Biochemist: The target is small ribosomal subunit protein uS8: MNTDPIADMLTRIRNAVRRQMKEVVLPHSRLKAEIGKLLVNRGYINKCEVSTNDAGRKIIQLSLRYDGIAPAIEGIQRMSKPGQRIYEGSNKLNKLMIIHTGDTVVSTTNGLMTGKQAIKAGLGGEVLFRIW

The starting binder is: MLSYEEAVETIYEIAYMFYYYMKKGKIKDPREFRRLKREVLRELLKYVRPSQRRRVRRLFREVIRRGMKLL

In silico complex, binder last:
Amino acid sequence: MNTDPIADMLTRIRNAVRRQMKEVVLPHSRLKAEIGKLLVNRGYINKCEVSTNDAGRKIIQLSLRYDGIAPAIEGIQRMSKPGQRIYEGSNKLNKLMIIHTGDTVVSTTNGLMTGKQAIKAGLGGEVLFRIW
Amino acid sequence: MLSYEEAVETIYEIAYMFYYYMKKGKIKDPREFRRLKREVLRELLKYVRPSQRRRVRRLFREVIRRGMKLL
């Protein structure tokens, strides 16, 4: 049983990208739908569509984005142990690559946004994950 | 080499992460903060054209201060 539905969503996306899949289907939640919209707006996926399956349950369908064989999503990190890679003298190139190409997804009182957007708006919030 | 626009985006993300790690107590004191800031800036500048390094350095310092105001 997965008690972290954000981590579950991210794992499903990561696995689907690794397998070169065109789509990911998830059970619907408002937060997952908001994440999907942010991923579209930031160019990581092509579409996020909410619909109902044959059993009458709402689902989210994410259309994954590729440029040729290269996925738009290079990596996803759930922020369960923030700073471990930064503090332990971990690979600085990996750290800069993540920072350089990616977005920090933050939950604020004004909704989901990127870390850049949060700084500009003068808002703090809880980091959900990084994506690049 | 990063374009200037890419460097700006990178700086804003770095600033948020410094704020967040300060908020979470993962950066324990001002000396560690200053050391990490120097190291990250040094690494960033390796990917910045020499002609733009002064401009990027100035922006880095300003945006980090802006992030710290969220504490």

How does it sit?

Structural biologist: Mainly on its first helix. Binder Tyr16 nestles among target Val106, Gly115, Ala118, Ile119 and Val127, while binder Glu9 and Lys24 form salt bridges with target Lys116 and Glu126. The third helix adds Leu70, against target Gly122 and Leu123. All structures and outcomes here are computed predictions, not measurements.

Biochemist: Do Thr10Val, Tyr16Arg and Lys24Asp together enhance binding?

Structural biologist: No, predicted binding falls sharply, with no reliable pose. Arg16 brings charge to a nonpolar pocket, and Asp24 could repel target Glu126. Either may hurt, as may changing Thr10 beside target His100.

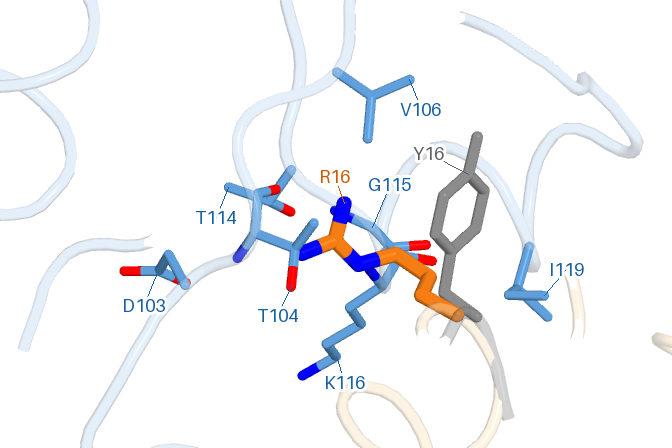
Tyr16Arg overlaid on the reference pose near target Val106 and Ile119, with the old side chain gray, the new orange and target residues blue. The close-ups each come from a single predicted structure, whose polar contacts are dashed; the description keeps to bonds found in a majority of the models.

Biochemist: Do Tyr12Leu and Tyr16Glu make the binder stickier?

Structural biologist: No, far less sticky in the model, which cannot place it confidently. Tyr12 lies against target Lys116, Ile119 and Lys120, and leucine offers less surface. I suspect the charge at 16 again, but it isn't isolated.

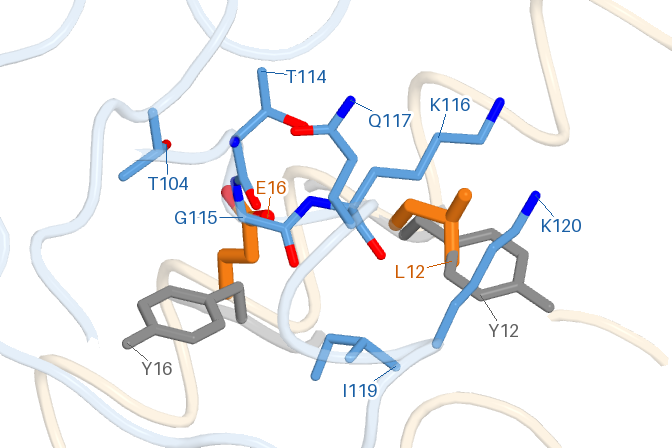
Tyr12Leu and Tyr16Glu overlaid on the reference pose near target Lys116 and Ile119.

Biochemist: Is Val8Glu likely to make it stickier?

Structural biologist: Yes, likely stickier, and this candidate becomes the reference. Neither side chain at this first-helix position touches the target consistently. Binder Glu13 gains packing on target Thr104, but the contacts don't really explain the improvement.

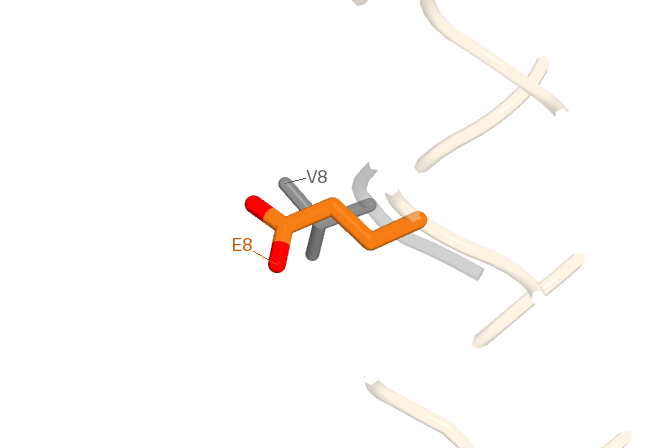
Val8Glu, with no target residue close enough to draw.

Biochemist: Does Glu13Lys improve or spoil binding?

Structural biologist: It is predicted to spoil it badly. Glu13 sits near the like charge of target Asp103, but hydrogen-bonds to Thr104 and the Lys116 backbone. Lysine trades those bonds for the backbone of target Thr101 and Gly102. Losing the Thr104 anchor may outweigh any electrostatic relief.

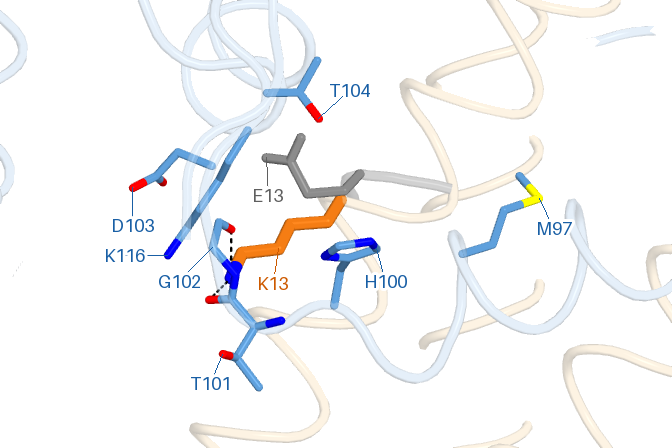
Glu13Lys near target Gly102, Asp103 and Thr104.

Biochemist: Judge Tyr19Glu with Lys24Asp: does binding drop?

Structural biologist: Yes, predicted binding drops steeply, leaving no dependable pose. The mutations remove a ring from target Gly124 and the salt bridge to Glu126. Two new acids near that glutamate plausibly repel it.

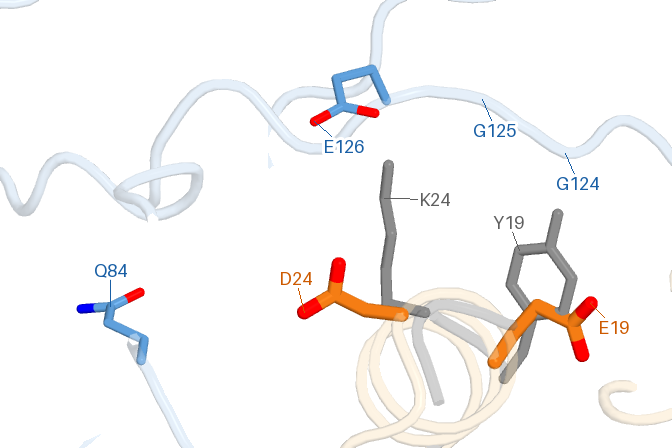
Tyr19Glu and Lys24Asp overlaid on the reference pose near target Gly124 and Glu126.

Biochemist: Will Glu6Arg and Glu13Asn let the binder engage more strongly?

Structural biologist: Yes, more strongly in the model, and both join the reference. Arg6 hydrogen-bonds to target Thr101, which Glu6 only grazed. Asn13 bonds to the backbone of target Gly102 and Thr104 without putting a negative charge beside Asp103. Binder Tyr19 also gains a bond to the target's Gly125 backbone. Either mutation could be responsible.

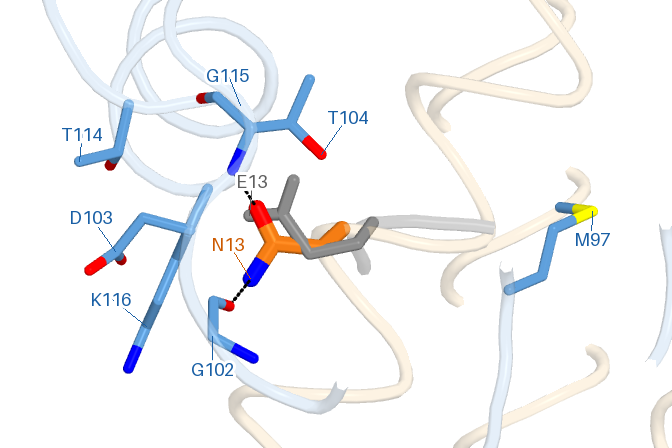
Glu13Asn near target Gly102, Asp103 and Thr104.

Biochemist: Do Phe18Leu, Lys24Asn and Gly67Ala enhance binding?

Structural biologist: Yes, they enhance predicted binding, and all are carried forward. Leu18 gives up contact with target Met97, and Asn24 the Glu126 salt bridge, so neither seems essential. Ala67, in the third helix, rests on target Ile119, which glycine hardly reached. Binder Thr10 and Leu44 also gain contact with target Ile98. The credit can't be divided.

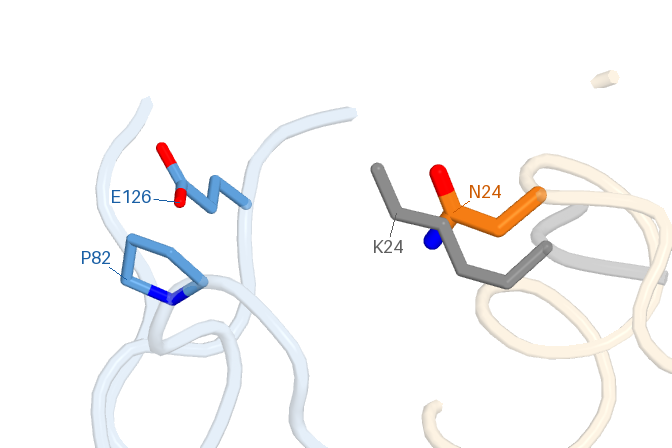
Lys24Asn near target Pro82 and Glu126.

Biochemist: Does Lys26Arg make it stickier?

Structural biologist: No, about equally sticky by prediction, so the reference stays. Lysine in this binder loop just brushes target Gln84 and Ile86. Arginine lies against both and hydrogen-bonds to Ser80 and the Gln84 backbone, but such peripheral contacts apparently add little.

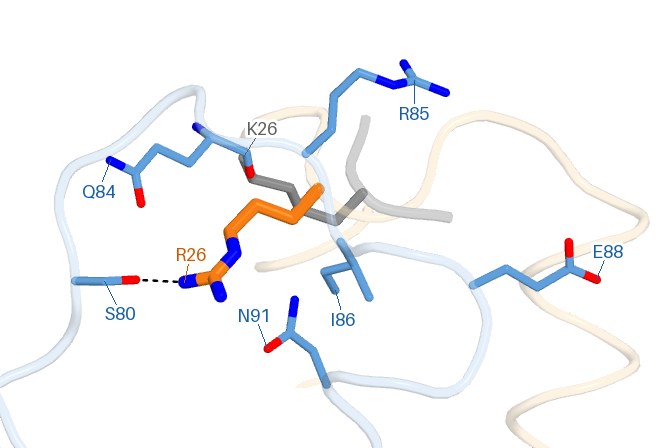
Lys26Arg near target Ser80, Gln84 and Ile86.

Biochemist: Is Ile14Asp likely to make it stickier?

Structural biologist: No, likely far less sticky, and the pose becomes uncertain. Ile14 rests on target Met97. Aspartate probably pays heavily for shedding water there, and may weaken the first helix too.

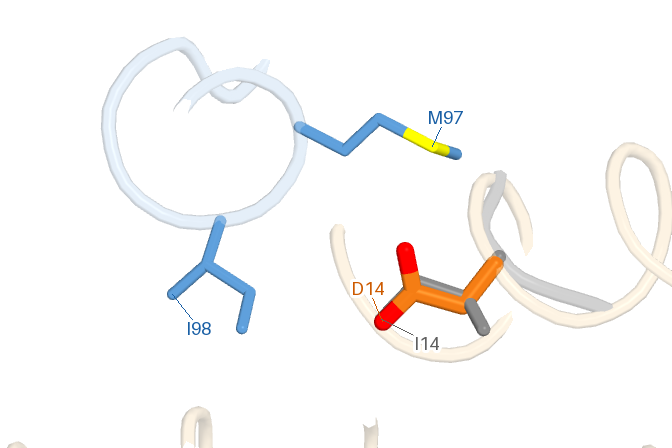
Ile14Asp overlaid on the reference pose near target Met97 and Ile98.

Biochemist: Does Leu70Thr help or harm binding?

Structural biologist: It does severe harm in the prediction. Leucine spans target Ile119, Gly122, Leu123 and Gly124, whereas threonine reaches only Gly122. Binder Tyr19 and Lys23 also lose their bonds to the target's Gly125 backbone, suggesting that leucine steadies this whole edge.

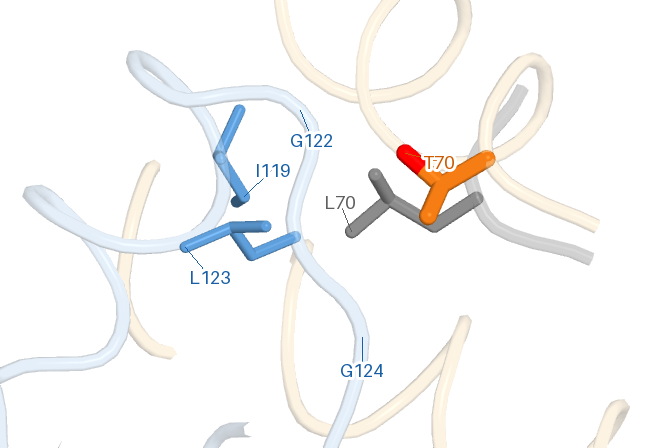
Leu70Thr near target Ile119, Gly122 and Leu123.

Biochemist: With Glu9Asp and Met17Phe, does binding drop?

Structural biologist: No, predicted binding holds steady, and neither is kept. Asp9 retains the salt bridge to target Lys116 but loses its packing there. Phe17 extends methionine's contacts with target Met97 and Val127 to Met79, Ile86, Thr104 and Arg130. The ring fits, without a net gain for the pair.

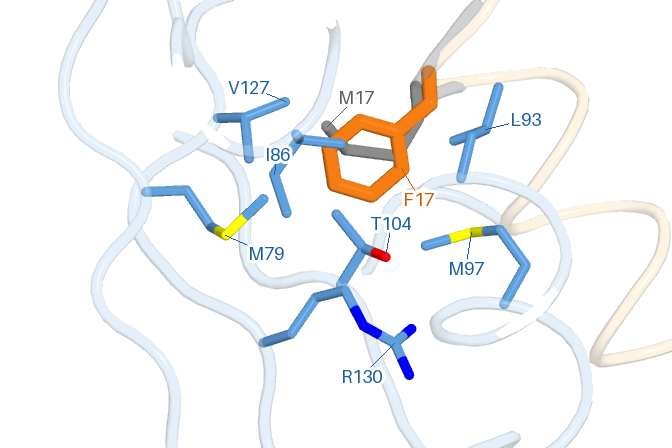
Met17Phe near target Met79, Met97 and Val127.

Biochemist: Will Glu8Asp, Asn13Ser and Tyr19Ser strengthen engagement?

Structural biologist: No, modelled engagement is far weaker, with no trustworthy pose. Glu8 only skims target Lys116, so I suspect the serines more. They may be too short to replace Asn13's bonds to target Gly102 and Thr104, or Tyr19's contacts with Gly124 and Gly125.

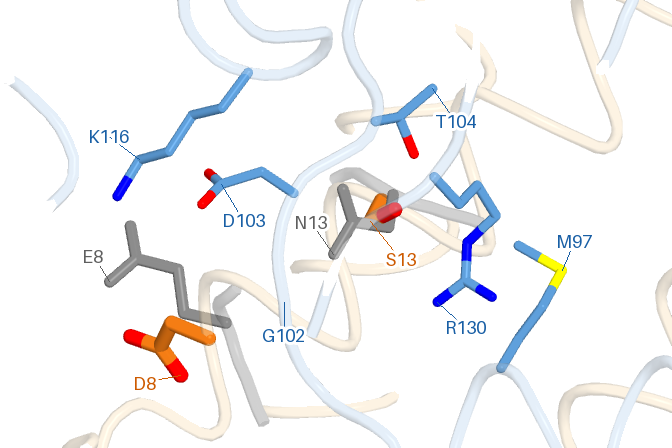
Glu8Asp and Asn13Ser overlaid on the reference pose near target Thr104 and Lys116.

Biochemist: Does Ala67Glu enhance binding?

Structural biologist: No, it greatly reduces predicted binding, and no convincing pose emerges. Alanine's methyl meets target Ile119, a nonpolar spot where glutamate is probably too large and too polar.

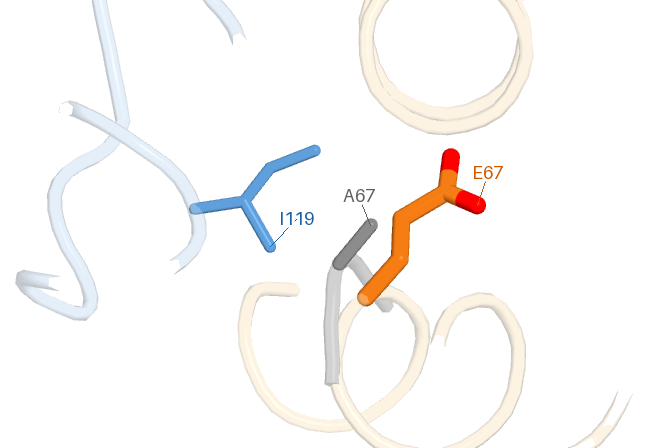
Ala67Glu near target Ile119.

Biochemist: Do Tyr16Phe and Met17Phe make it stickier?

Structural biologist: No, predicted stickiness is about equal, and the reference stands. Phe16 keeps tyrosine's pocket contacts but loses the hydrogen bond to the target's Gly125 backbone, while Phe17 again spreads toward target Met79 and Arg130. The ring at 16 seems to matter more than its hydroxyl, though Phe17 could be compensating.

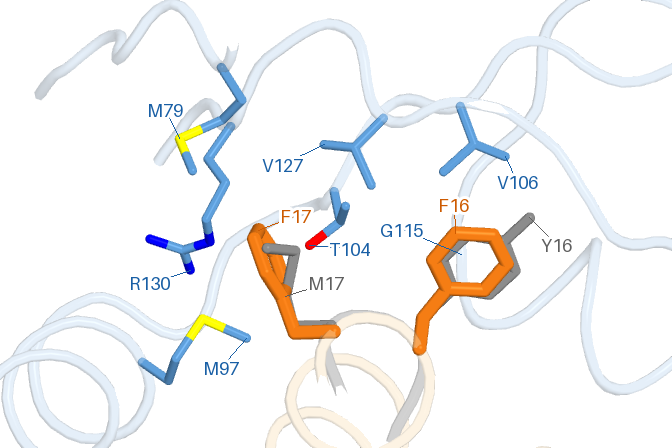
Tyr16Phe and Met17Phe near target Met97, Val106 and Val127.

Biochemist: Is Leu44Arg likely to make it stickier?

Structural biologist: No, likely much less sticky, with no settled pose. Leu44, in the second helix, contacts target Ile98. A long, charged side chain presumably disrupts that hydrophobic pairing.

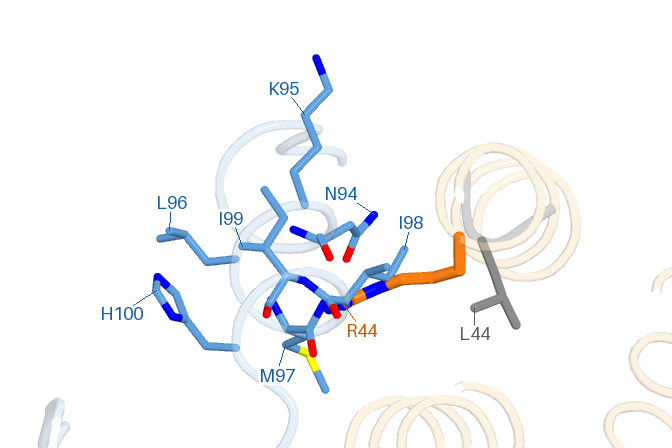
Leu44Arg overlaid on the reference pose near target Met97 and Ile98.

Biochemist: Do Glu32Asn and Glu43Trp improve or spoil binding?

Structural biologist: They are predicted to spoil it. Both are in the second helix, where position 32 has no lasting target contact either way. Trp43 keeps glutamate's contact with target Ile98 and adds Ile99, but binder Thr10 loses target Ile98 and Thr101, and binder Val40 loses target Asn94. The bulky ring may displace its neighbours.

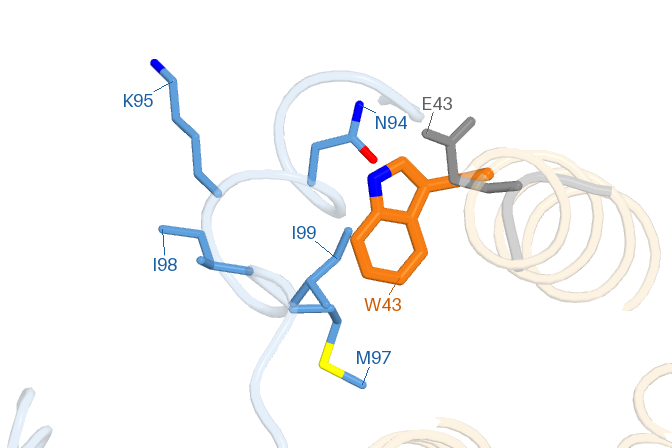
Glu43Trp near target Ile98 and Ile99.

Biochemist: Judge Arg66Leu with Leu70Glu: does binding drop?

Structural biologist: Yes, heavily in the model. Leu66 settles on target Ile119, which arginine scarcely met, but Glu70 retains only a glancing contact with Gly122. The binder's bonds to the target's Gly125 backbone vanish, as with threonine, so losing Leu70 is the likelier cause.

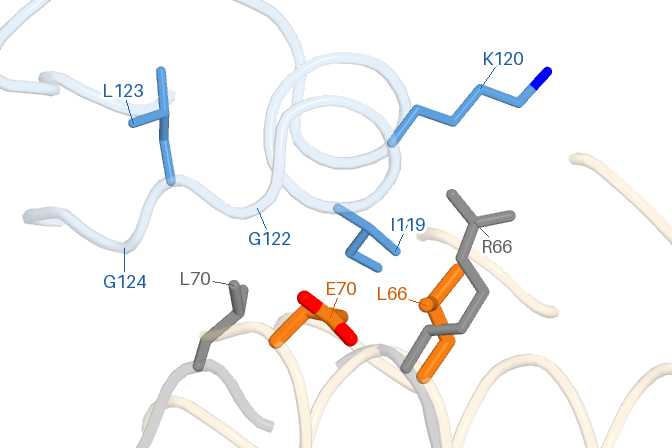
Arg66Leu and Leu70Glu near target Ile119, Gly122 and Leu123.

Biochemist: Which design comes out best overall?

Structural biologist: The one carrying Glu6Arg, Val8Glu, Glu13Asn, Phe18Leu, Lys24Asn and Gly67Ala. It has a confidently modelled interface and is predicted to bind far better than the start: MLSYERAEETIYNIAYMLYYYMKNGKIKDPREFRRLKREVLRELLKYVRPSQRRRVRRLFREVIRRAMKLL

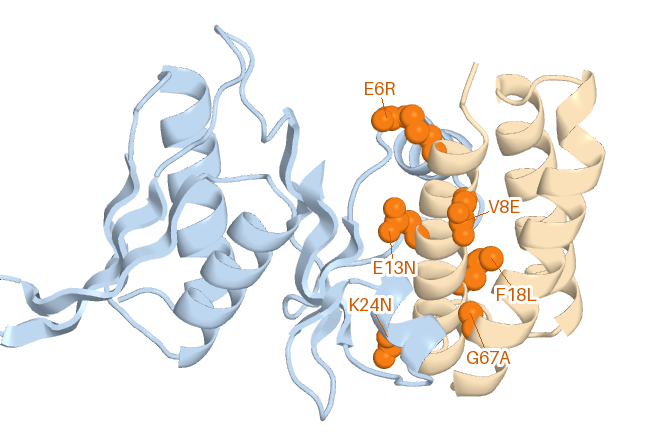
The final complex, with the target pale blue, the binder pale orange and side chains that differ from the start as orange spheres.

Biochemist: What does this target want from a binder?

Structural biologist: The predictions favor nonpolar side chains at the main contacts: an aromatic ring at binder position 16 between target Val106, Ile119 and Val127, Ile14 and Leu44 against target Met97 and Ile98, a small residue at 67 against Ile119, and Leu70 across the Gly122 to Gly124 loop. Position 17 accommodates methionine or phenylalanine.

Around these, the favored design keeps Tyr12 and Tyr19, an acid at 9 for target Lys116, and Asn13 bonding to target Gly102 and Thr104. The predictions argue against charge at 14, 44 or 67, lysine at 13 and polar replacements for Leu70. Less certainly, since these come with other mutations, they disfavor charge at 16, acids near target Glu126 and bulk at 43. Extra contacts alone do not guarantee better predicted binding.